# Minibinder mutations against a Macrococcus DUF1722 domain-containing protein

Target sequence: MDNSKEQKKAVEKRWREEKYKVMYYSQQHYNSIRQLMKNQLADIDRLNREIAEAYSIEPTHGSMVNTFQHIWGYFKKKATEEEKKHILNLIDALPSSNDALITELSQLAIQYEIQYLKDSSLLKAPLH

Starting binder sequence: SLREIKRRIVEKGQREYGVSPETGAAVLRMLNNDADAGEVYQYLKKNTSELAASEVADAVAFYA

This is the structural model for those sequences.
Amino acid sequence: MDNSKEQKKAVEKRWREEKYKVMYYSQQHYNSIRQLMKNQLADIDRLNREIAEAYSIEPTHGSMVNTFQHIWGYFKKKATEEEKKHILNLIDALPSSNDALITELSQLAIQYEIQYLKDSSLLKAPLH
Amino acid sequence: SLREIKRRIVEKGQREYGVSPETGAAVLRMLNNDADAGEVYQYLKKNTSELAASEVADAVAFYA
């Protein structure tokens, strides 16, 4: 039952989909999991346990800001000045702007056809 | 400087994520020709790995 190549592919896909949500909840878990990935993690059950642990942590203002700033970086060469001003104002208004940010960035990912972000669980799934 | 940030991003990809010297040079040329993080992601996904693509593209998005 140990096809480490299939496990590694599953781990990489799962991490790509969840990394921004993990970052949102816990910078510490984000950093830990990145280290596991650098060390060639090939155990999907371990990855899923680490992700679940991250989601139990209360996000901080800093982790929210850092996460949305990272996502915003994918748009900065494409977005209009109006879109930039709007998104940056929403980031400045965290945490109250949280749901608006998720909605607006998801819409921008669709508009600008950034499939990597369209697959991100943070931008697809409602937060608690 | 922005040129130095781009060089450091590519060097980290080579050191930590299996980016070959040839692929790293191509990414650096792309960055110096104003490629965005999404373009870097697609190139590295095709030419190296999902992990290299996501890590290098995130660094480009955030730092460059």

Every structure and binding outcome here is a computed prediction, and none has been measured.

## Step 1: G38L+E55W+D58K

Is G38L+E55W+D58K beneficial, detrimental or neutral?

Prediction: Strongly detrimental. The starting sequence remains the working design.

Originally, binder Asp58 forms a salt bridge with target Lys19 and hydrogen bonds with target Tyr20 and Tyr74. Binder Glu55, also on helix 4, pairs with target Arg34, while binder Gly38 grazes target Tyr74. The variant cannot be placed reliably. Reversing a charge beside target Lys19 is a plausible cause, but no mutation is tested alone.

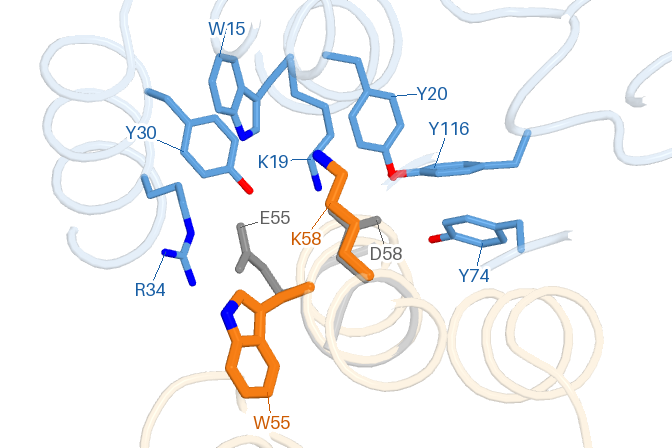
D58K and E55W overlaid on the earlier pose, with old side chains gray, new ones orange and target residues, including Lys19 and Arg34, blue. Here and below, any dashes link polar atoms that lie close in one sampled model; the discussion ignores those that don't recur across predictions.

## Step 2: G38E

Does predicted binding drop with G38E?

Prediction: No, it climbs. G38E joins the working design.

Glycine offers no side chain at this spot on helix 3. Glutamate rests against target Ile114 and Gln115 and hydrogen-bonds to the backbone of target Gln115 and Tyr116. Backbone NH groups are good partners for a carboxylate, which likely explains the gain.

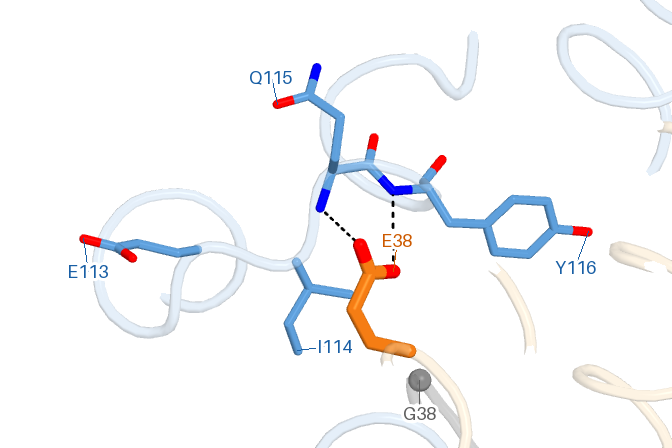
G38E beside target Ile114, Gln115 and Tyr116.

## Step 3: E50F

Is E50F tolerated without loss of predicted affinity?

Prediction: Yes, and affinity even improves. E50F is carried forward.

Binder Glu50, on helix 4, touches target Glu12 and forms a salt bridge with target Arg16. Phenylalanine lies against both and adds target Trp15 and Met37. The nonpolar contact seems to outweigh losing both the salt bridge and binder Tyr41's hold on target Arg16.

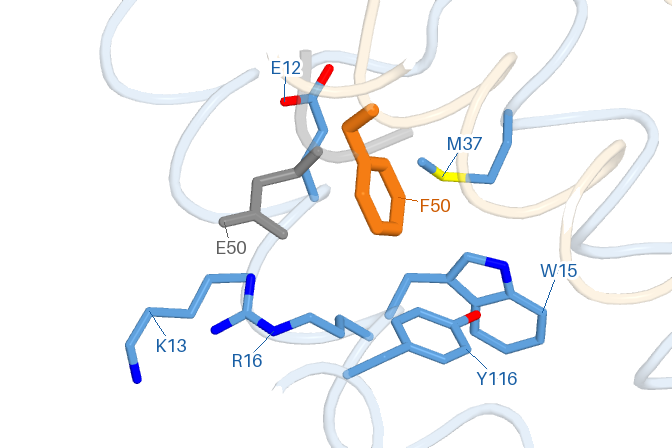
E50F among target Glu12, Trp15, Arg16 and Met37.

## Step 4: Y41W

Which label fits Y41W: beneficial, detrimental or neutral?

Prediction: Neutral. The working design keeps Tyr41.

On helix 3, tyrosine meets target Tyr116, and the larger tryptophan also reaches target Arg16. However, binder Phe50 loses contact with target Trp15, and binder Ser54 loses its hydrogen bonds to the target, so gains and losses may cancel.

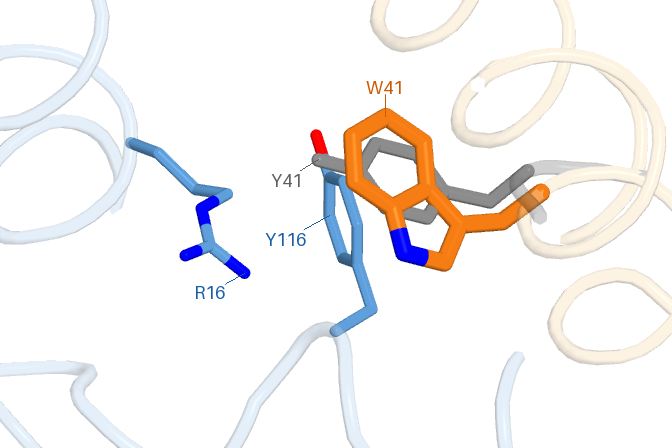
Y41W with target Arg16 and Tyr116.

## Step 5: D34A+D36L+F62Y

Does modelled binding fall with D34A+D36L+F62Y?

Prediction: Yes, it falls. None of the three is kept.

Binder loop residues Asp34 and Asp36 form salt bridges with target Lys77 and Lys78, respectively. Alanine makes no stable contact, and leucine touches the lysines without balancing their charge. Binder Tyr62 meets target Gln69 and His70 as phenylalanine does. The lost salt bridges are the likeliest cause, though this step cannot separate the effects.

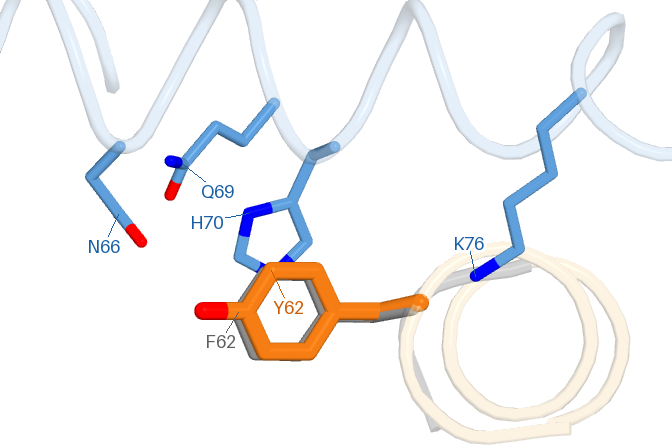
F62Y near target Gln69 and His70.

## Step 6: F62N

Can the binder accept F62N without losing computed affinity?

Prediction: No, much affinity is lost. Phe62 stays in the working design.

The phenylalanine ring on helix 4 covers target Gln69 and His70, whereas asparagine retains only His70. A small polar amide is probably a poor substitute for nonpolar bulk against this surface.

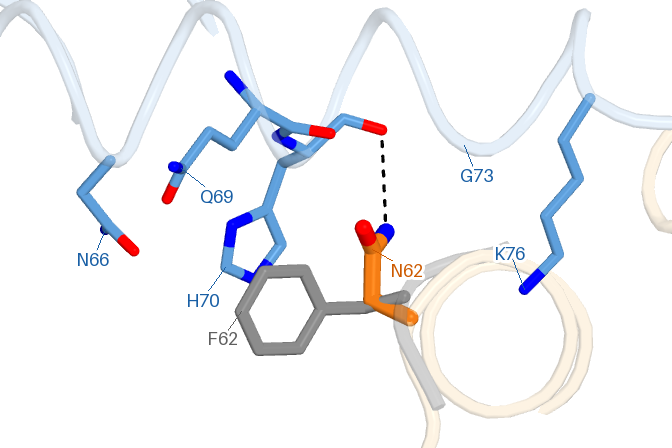
F62N near target Gln69, His70 and Gly73.

## Step 7: A61E

Is A61E beneficial, detrimental or neutral?

Prediction: Strongly detrimental. The mutation is discarded.

Binder Ala61, on helix 4, nestles against target Gly73 and Tyr74 and makes a backbone hydrogen bond with target Lys76. With glutamate, no dependable binding arrangement emerges. A spot that fits a methyl group probably lacks room for a longer, charged side chain.

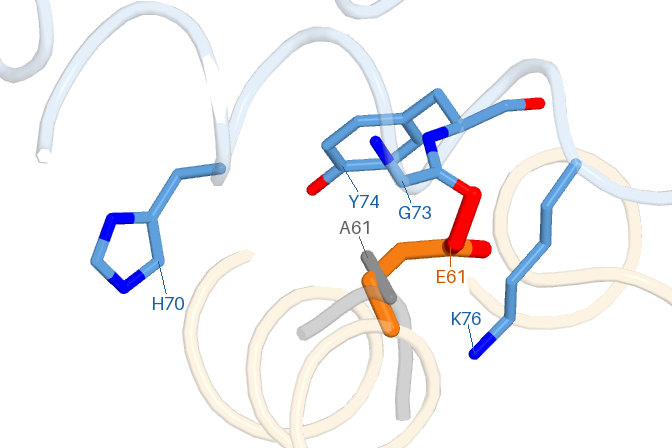
A61E with target Gly73, Tyr74 and Lys76.

## Step 8: A64V

Does A64V lower predicted binding?

Prediction: No, it holds steady. The working design keeps Ala64.

The binder's last residue only brushes target Lys76 and Lys77 as alanine, and Lys76 as valine. It appears too peripheral for the extra bulk to matter.

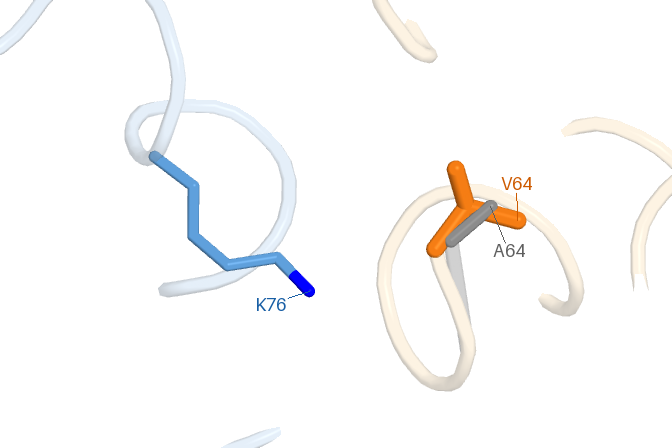
A64V near target Lys76.

## Step 9: A26T+Y41W+F50E

Is A26T+Y41W+F50E tolerated without loss of modelled affinity?

Prediction: Yes, and affinity rises. All three enter the working design.

Binder Trp41 spans target Arg16, Gln115 and Tyr116, where tyrosine reaches only Tyr116. Binder Glu50 gives up target Trp15 and Met37 but touches target Lys13 and restores the salt bridge to target Arg16. Binder position 26, on helix 2, has no lasting target contact before or after.

Since Y41W alone is neutral in step 4, its value may depend on the accompanying residues. This step by itself credits no single mutation.

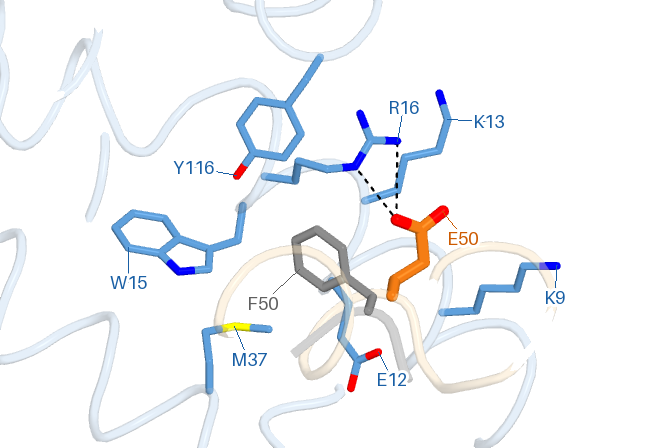
F50E among target Glu12, Lys13, Trp15, Arg16 and Met37.

## Step 10: L51R

Which label fits L51R: beneficial, detrimental or neutral?

Prediction: Detrimental. The working design keeps Leu51.

Both side chains reach from helix 4 to target Glu12 and Met37, and arginine adds a hydrogen bond to the latter's backbone. Yet binder Glu16 and Tyr17 let go of target Lys38, breaking a salt bridge. The new positive charge may push that lysine away.

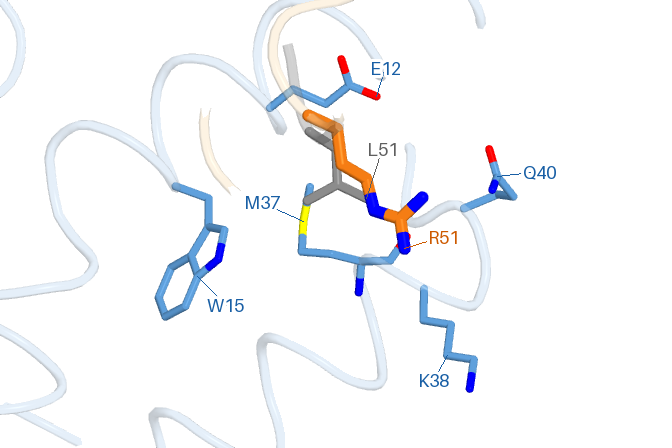
L51R near target Glu12, Met37 and Lys38.

## Step 11: E50D

Does computed binding drop with E50D?

Prediction: No, it stays about level. The mutation is not kept.

Like glutamate, aspartate touches target Glu12 and forms a salt bridge with target Arg16, although it no longer leans on target Lys13. The shorter acid appears to serve equally well.

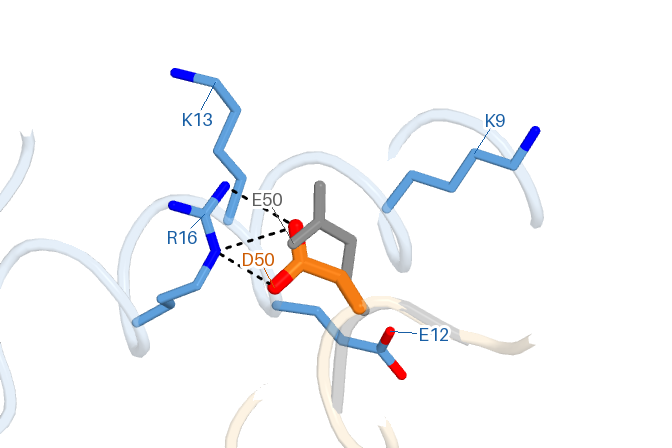
E50D with target Glu12, Lys13 and Arg16.

## Step 12: F62I

Is F62I tolerated without loss of predicted affinity?

Prediction: Yes, with affinity essentially unchanged. The working design keeps Phe62.

Here phenylalanine contacts only target His70, and isoleucine does the same. Asparagine also touches that histidine in step 6 yet fares badly, suggesting that hydrophobic bulk matters and an aromatic ring is optional.

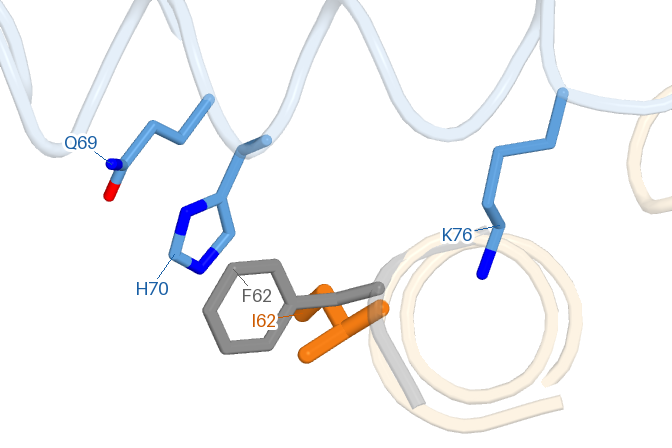
F62I beside target Gln69, His70 and Lys76.

## Step 13: W41Y

Is W41Y beneficial, detrimental or neutral?

Prediction: Strongly detrimental. Trp41 stays in the working design.

Tyrosine still meets target Arg16 and Tyr116, even hydrogen-bonding to the arginine, but binder positions 41 and 38 both stop packing against target Gln115. This single reversal shows that tryptophan matters in the present design, perhaps because its broader ring fills out the patch. The same two residues perform alike in step 4, where the binder carries Ala26 and Phe50.

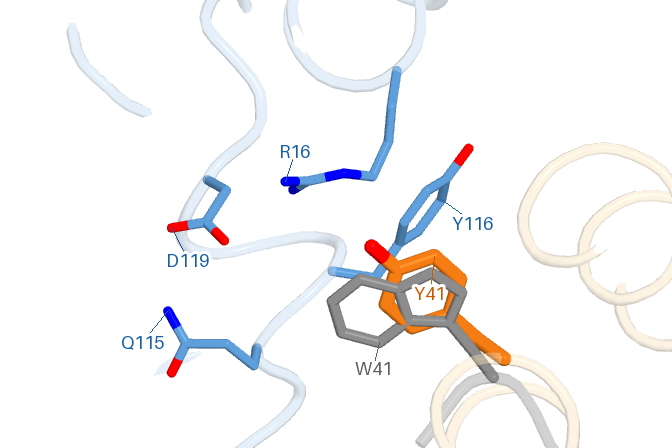
W41Y with target Arg16, Gln115 and Tyr116.

## Step 14: A35G

Does A35G weaken modelled binding?

Prediction: No, it holds steady. The working design keeps Ala35.

Either residue at this loop position merely skims target Lys77, so the methyl group seems dispensable. Binder Asp34 loses some contact with that lysine at no evident cost.

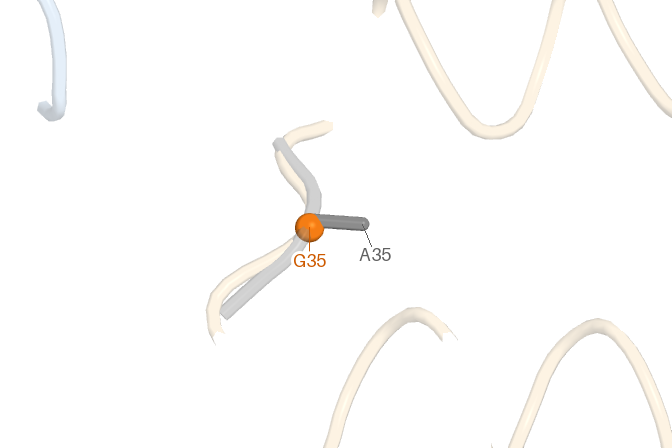
A35G, with no target residue near enough to draw.

## Step 15: Y17D

Can the binder accept Y17D without losing computed affinity?

Prediction: Yes, affinity is about the same. The mutation is not kept.

Binder Tyr17, on helix 1, lies against target Lys38. Aspartate forms a salt bridge with it instead, and binder Glu55 gains one too. Exposed charge pairs compete with water, which may explain why they only offset the lost packing.

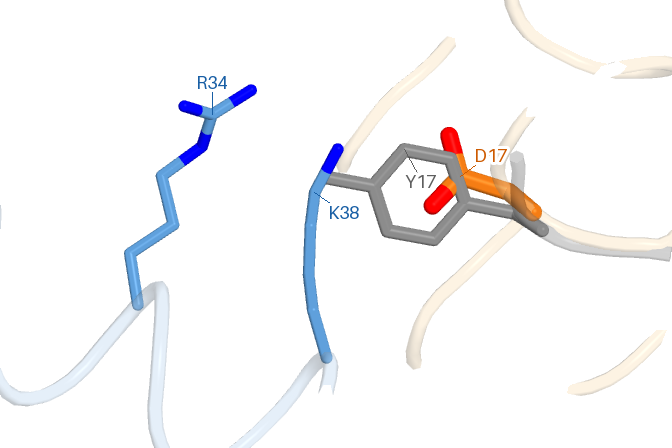
Y17D near target Arg34 and Lys38.

## Step 16: E50Q

Which label fits E50Q: beneficial, detrimental or neutral?

Prediction: Neutral. The working design keeps Glu50.

Glutamine stays against target Lys13 and makes a backbone hydrogen bond with target Glu12, but lacks glutamate's salt bridge to target Arg16. That bridge therefore appears unnecessary here.

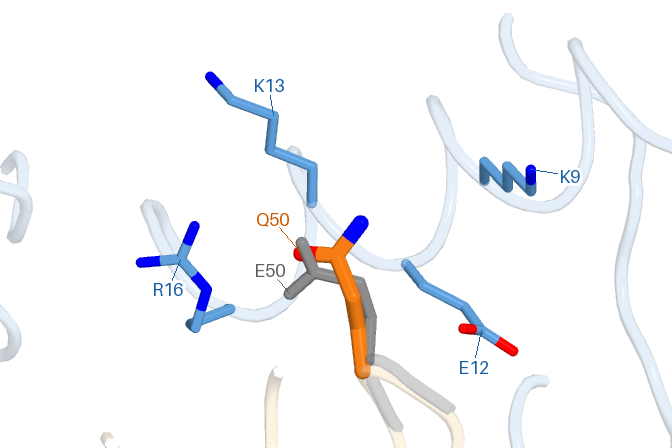
E50Q with target Glu12, Lys13 and Arg16.

## Step 17: E38R+W41F+D58W

Does predicted binding drop with E38R+W41F+D58W?

Prediction: Yes, it drops sharply. All three are discarded.

The mutations remove the carboxylate that grips the target backbone at Gln115 and Tyr116, shrink the ring beside target Arg16, and replace the acidic partner of target Lys19 with a bulky aromatic. The variant's position on the target is uncertain, so its contacts are unknown and any of the three could contribute.

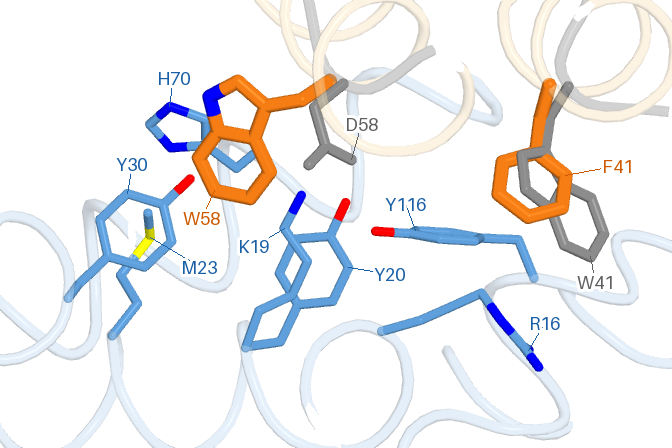
D58W and W41F with target Arg16, Lys19, Tyr20 and Tyr116.

## Step 18: E50W

Is E50W tolerated without loss of modelled affinity?

Prediction: Yes, with little change in affinity. The working design keeps Glu50.

Tryptophan preserves contact with target Glu12 and Lys13 and trades the salt bridge to target Arg16 for packing against target Lys9. Unlike phenylalanine in step 3, it misses target Trp15 and Met37, which may be why it adds nothing.

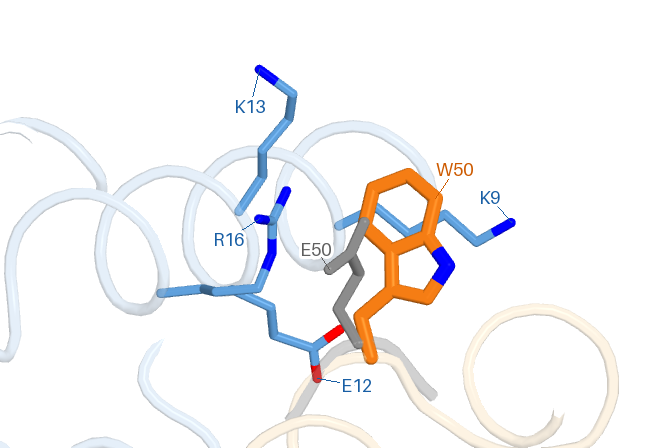
E50W near target Lys9, Glu12 and Lys13.

## Step 19: W41I

Is W41I beneficial, detrimental or neutral?

Prediction: Strongly detrimental. The working design keeps Trp41.

Isoleucine retains target Tyr116 but loses target Arg16 and Gln115. Binder Glu38 also slips off target Ile114, and binder Lys45 ends up near the similarly charged target Arg16. Together with step 13, this suggests that the site needs tryptophan's broad, flat surface.

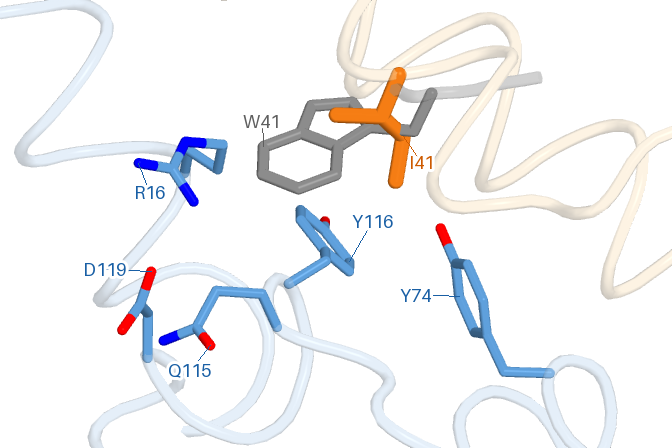
W41I with target Arg16, Gln115 and Tyr116.

## The resulting design: A26T+G38E+Y41W

The best design overall comes from step 9. It is predicted to bind far better than the start, with a confidently modelled interface.

Final binder sequence: SLREIKRRIVEKGQREYGVSPETGATVLRMLNNDADAEEVWQYLKKNTSELAASEVADAVAFYA

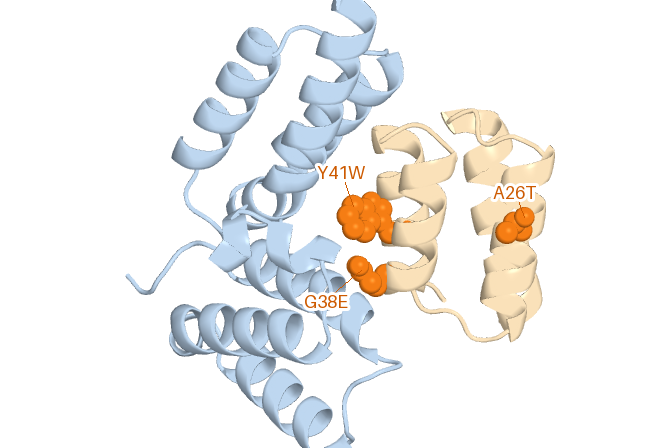
The final complex, with the target pale blue, the binder pale orange and the A26T, G38E and Y41W side chains as orange spheres.

## What this target wants from a binder

On binder helix 3, the predictions favor glutamate at 38 to engage the target backbone at Gln115 and Tyr116. They also favor tryptophan at 41 to span target Arg16, Gln115 and Tyr116, at least alongside binder Thr26 and Glu50.

On binder helix 4, they favor a small residue at 61, a sizeable hydrophobic one at 62, and leucine over arginine at 51. Binder Asp34, Asp36, Glu55 and Asp58 pair with target Lys77, Lys78, Arg34 and Lys19, respectively. These acids look worth keeping, especially Asp58 with its hydrogen bonds to target tyrosines, although they are changed only in combinations.

Binder positions 17, 35 and 64 accept the substitutions tried, as does 50 once Trp41 is present. The predictions argue against stripping away the paired acids, shrinking Trp41, or placing a long, charged side chain at 61 or a small polar one at 62.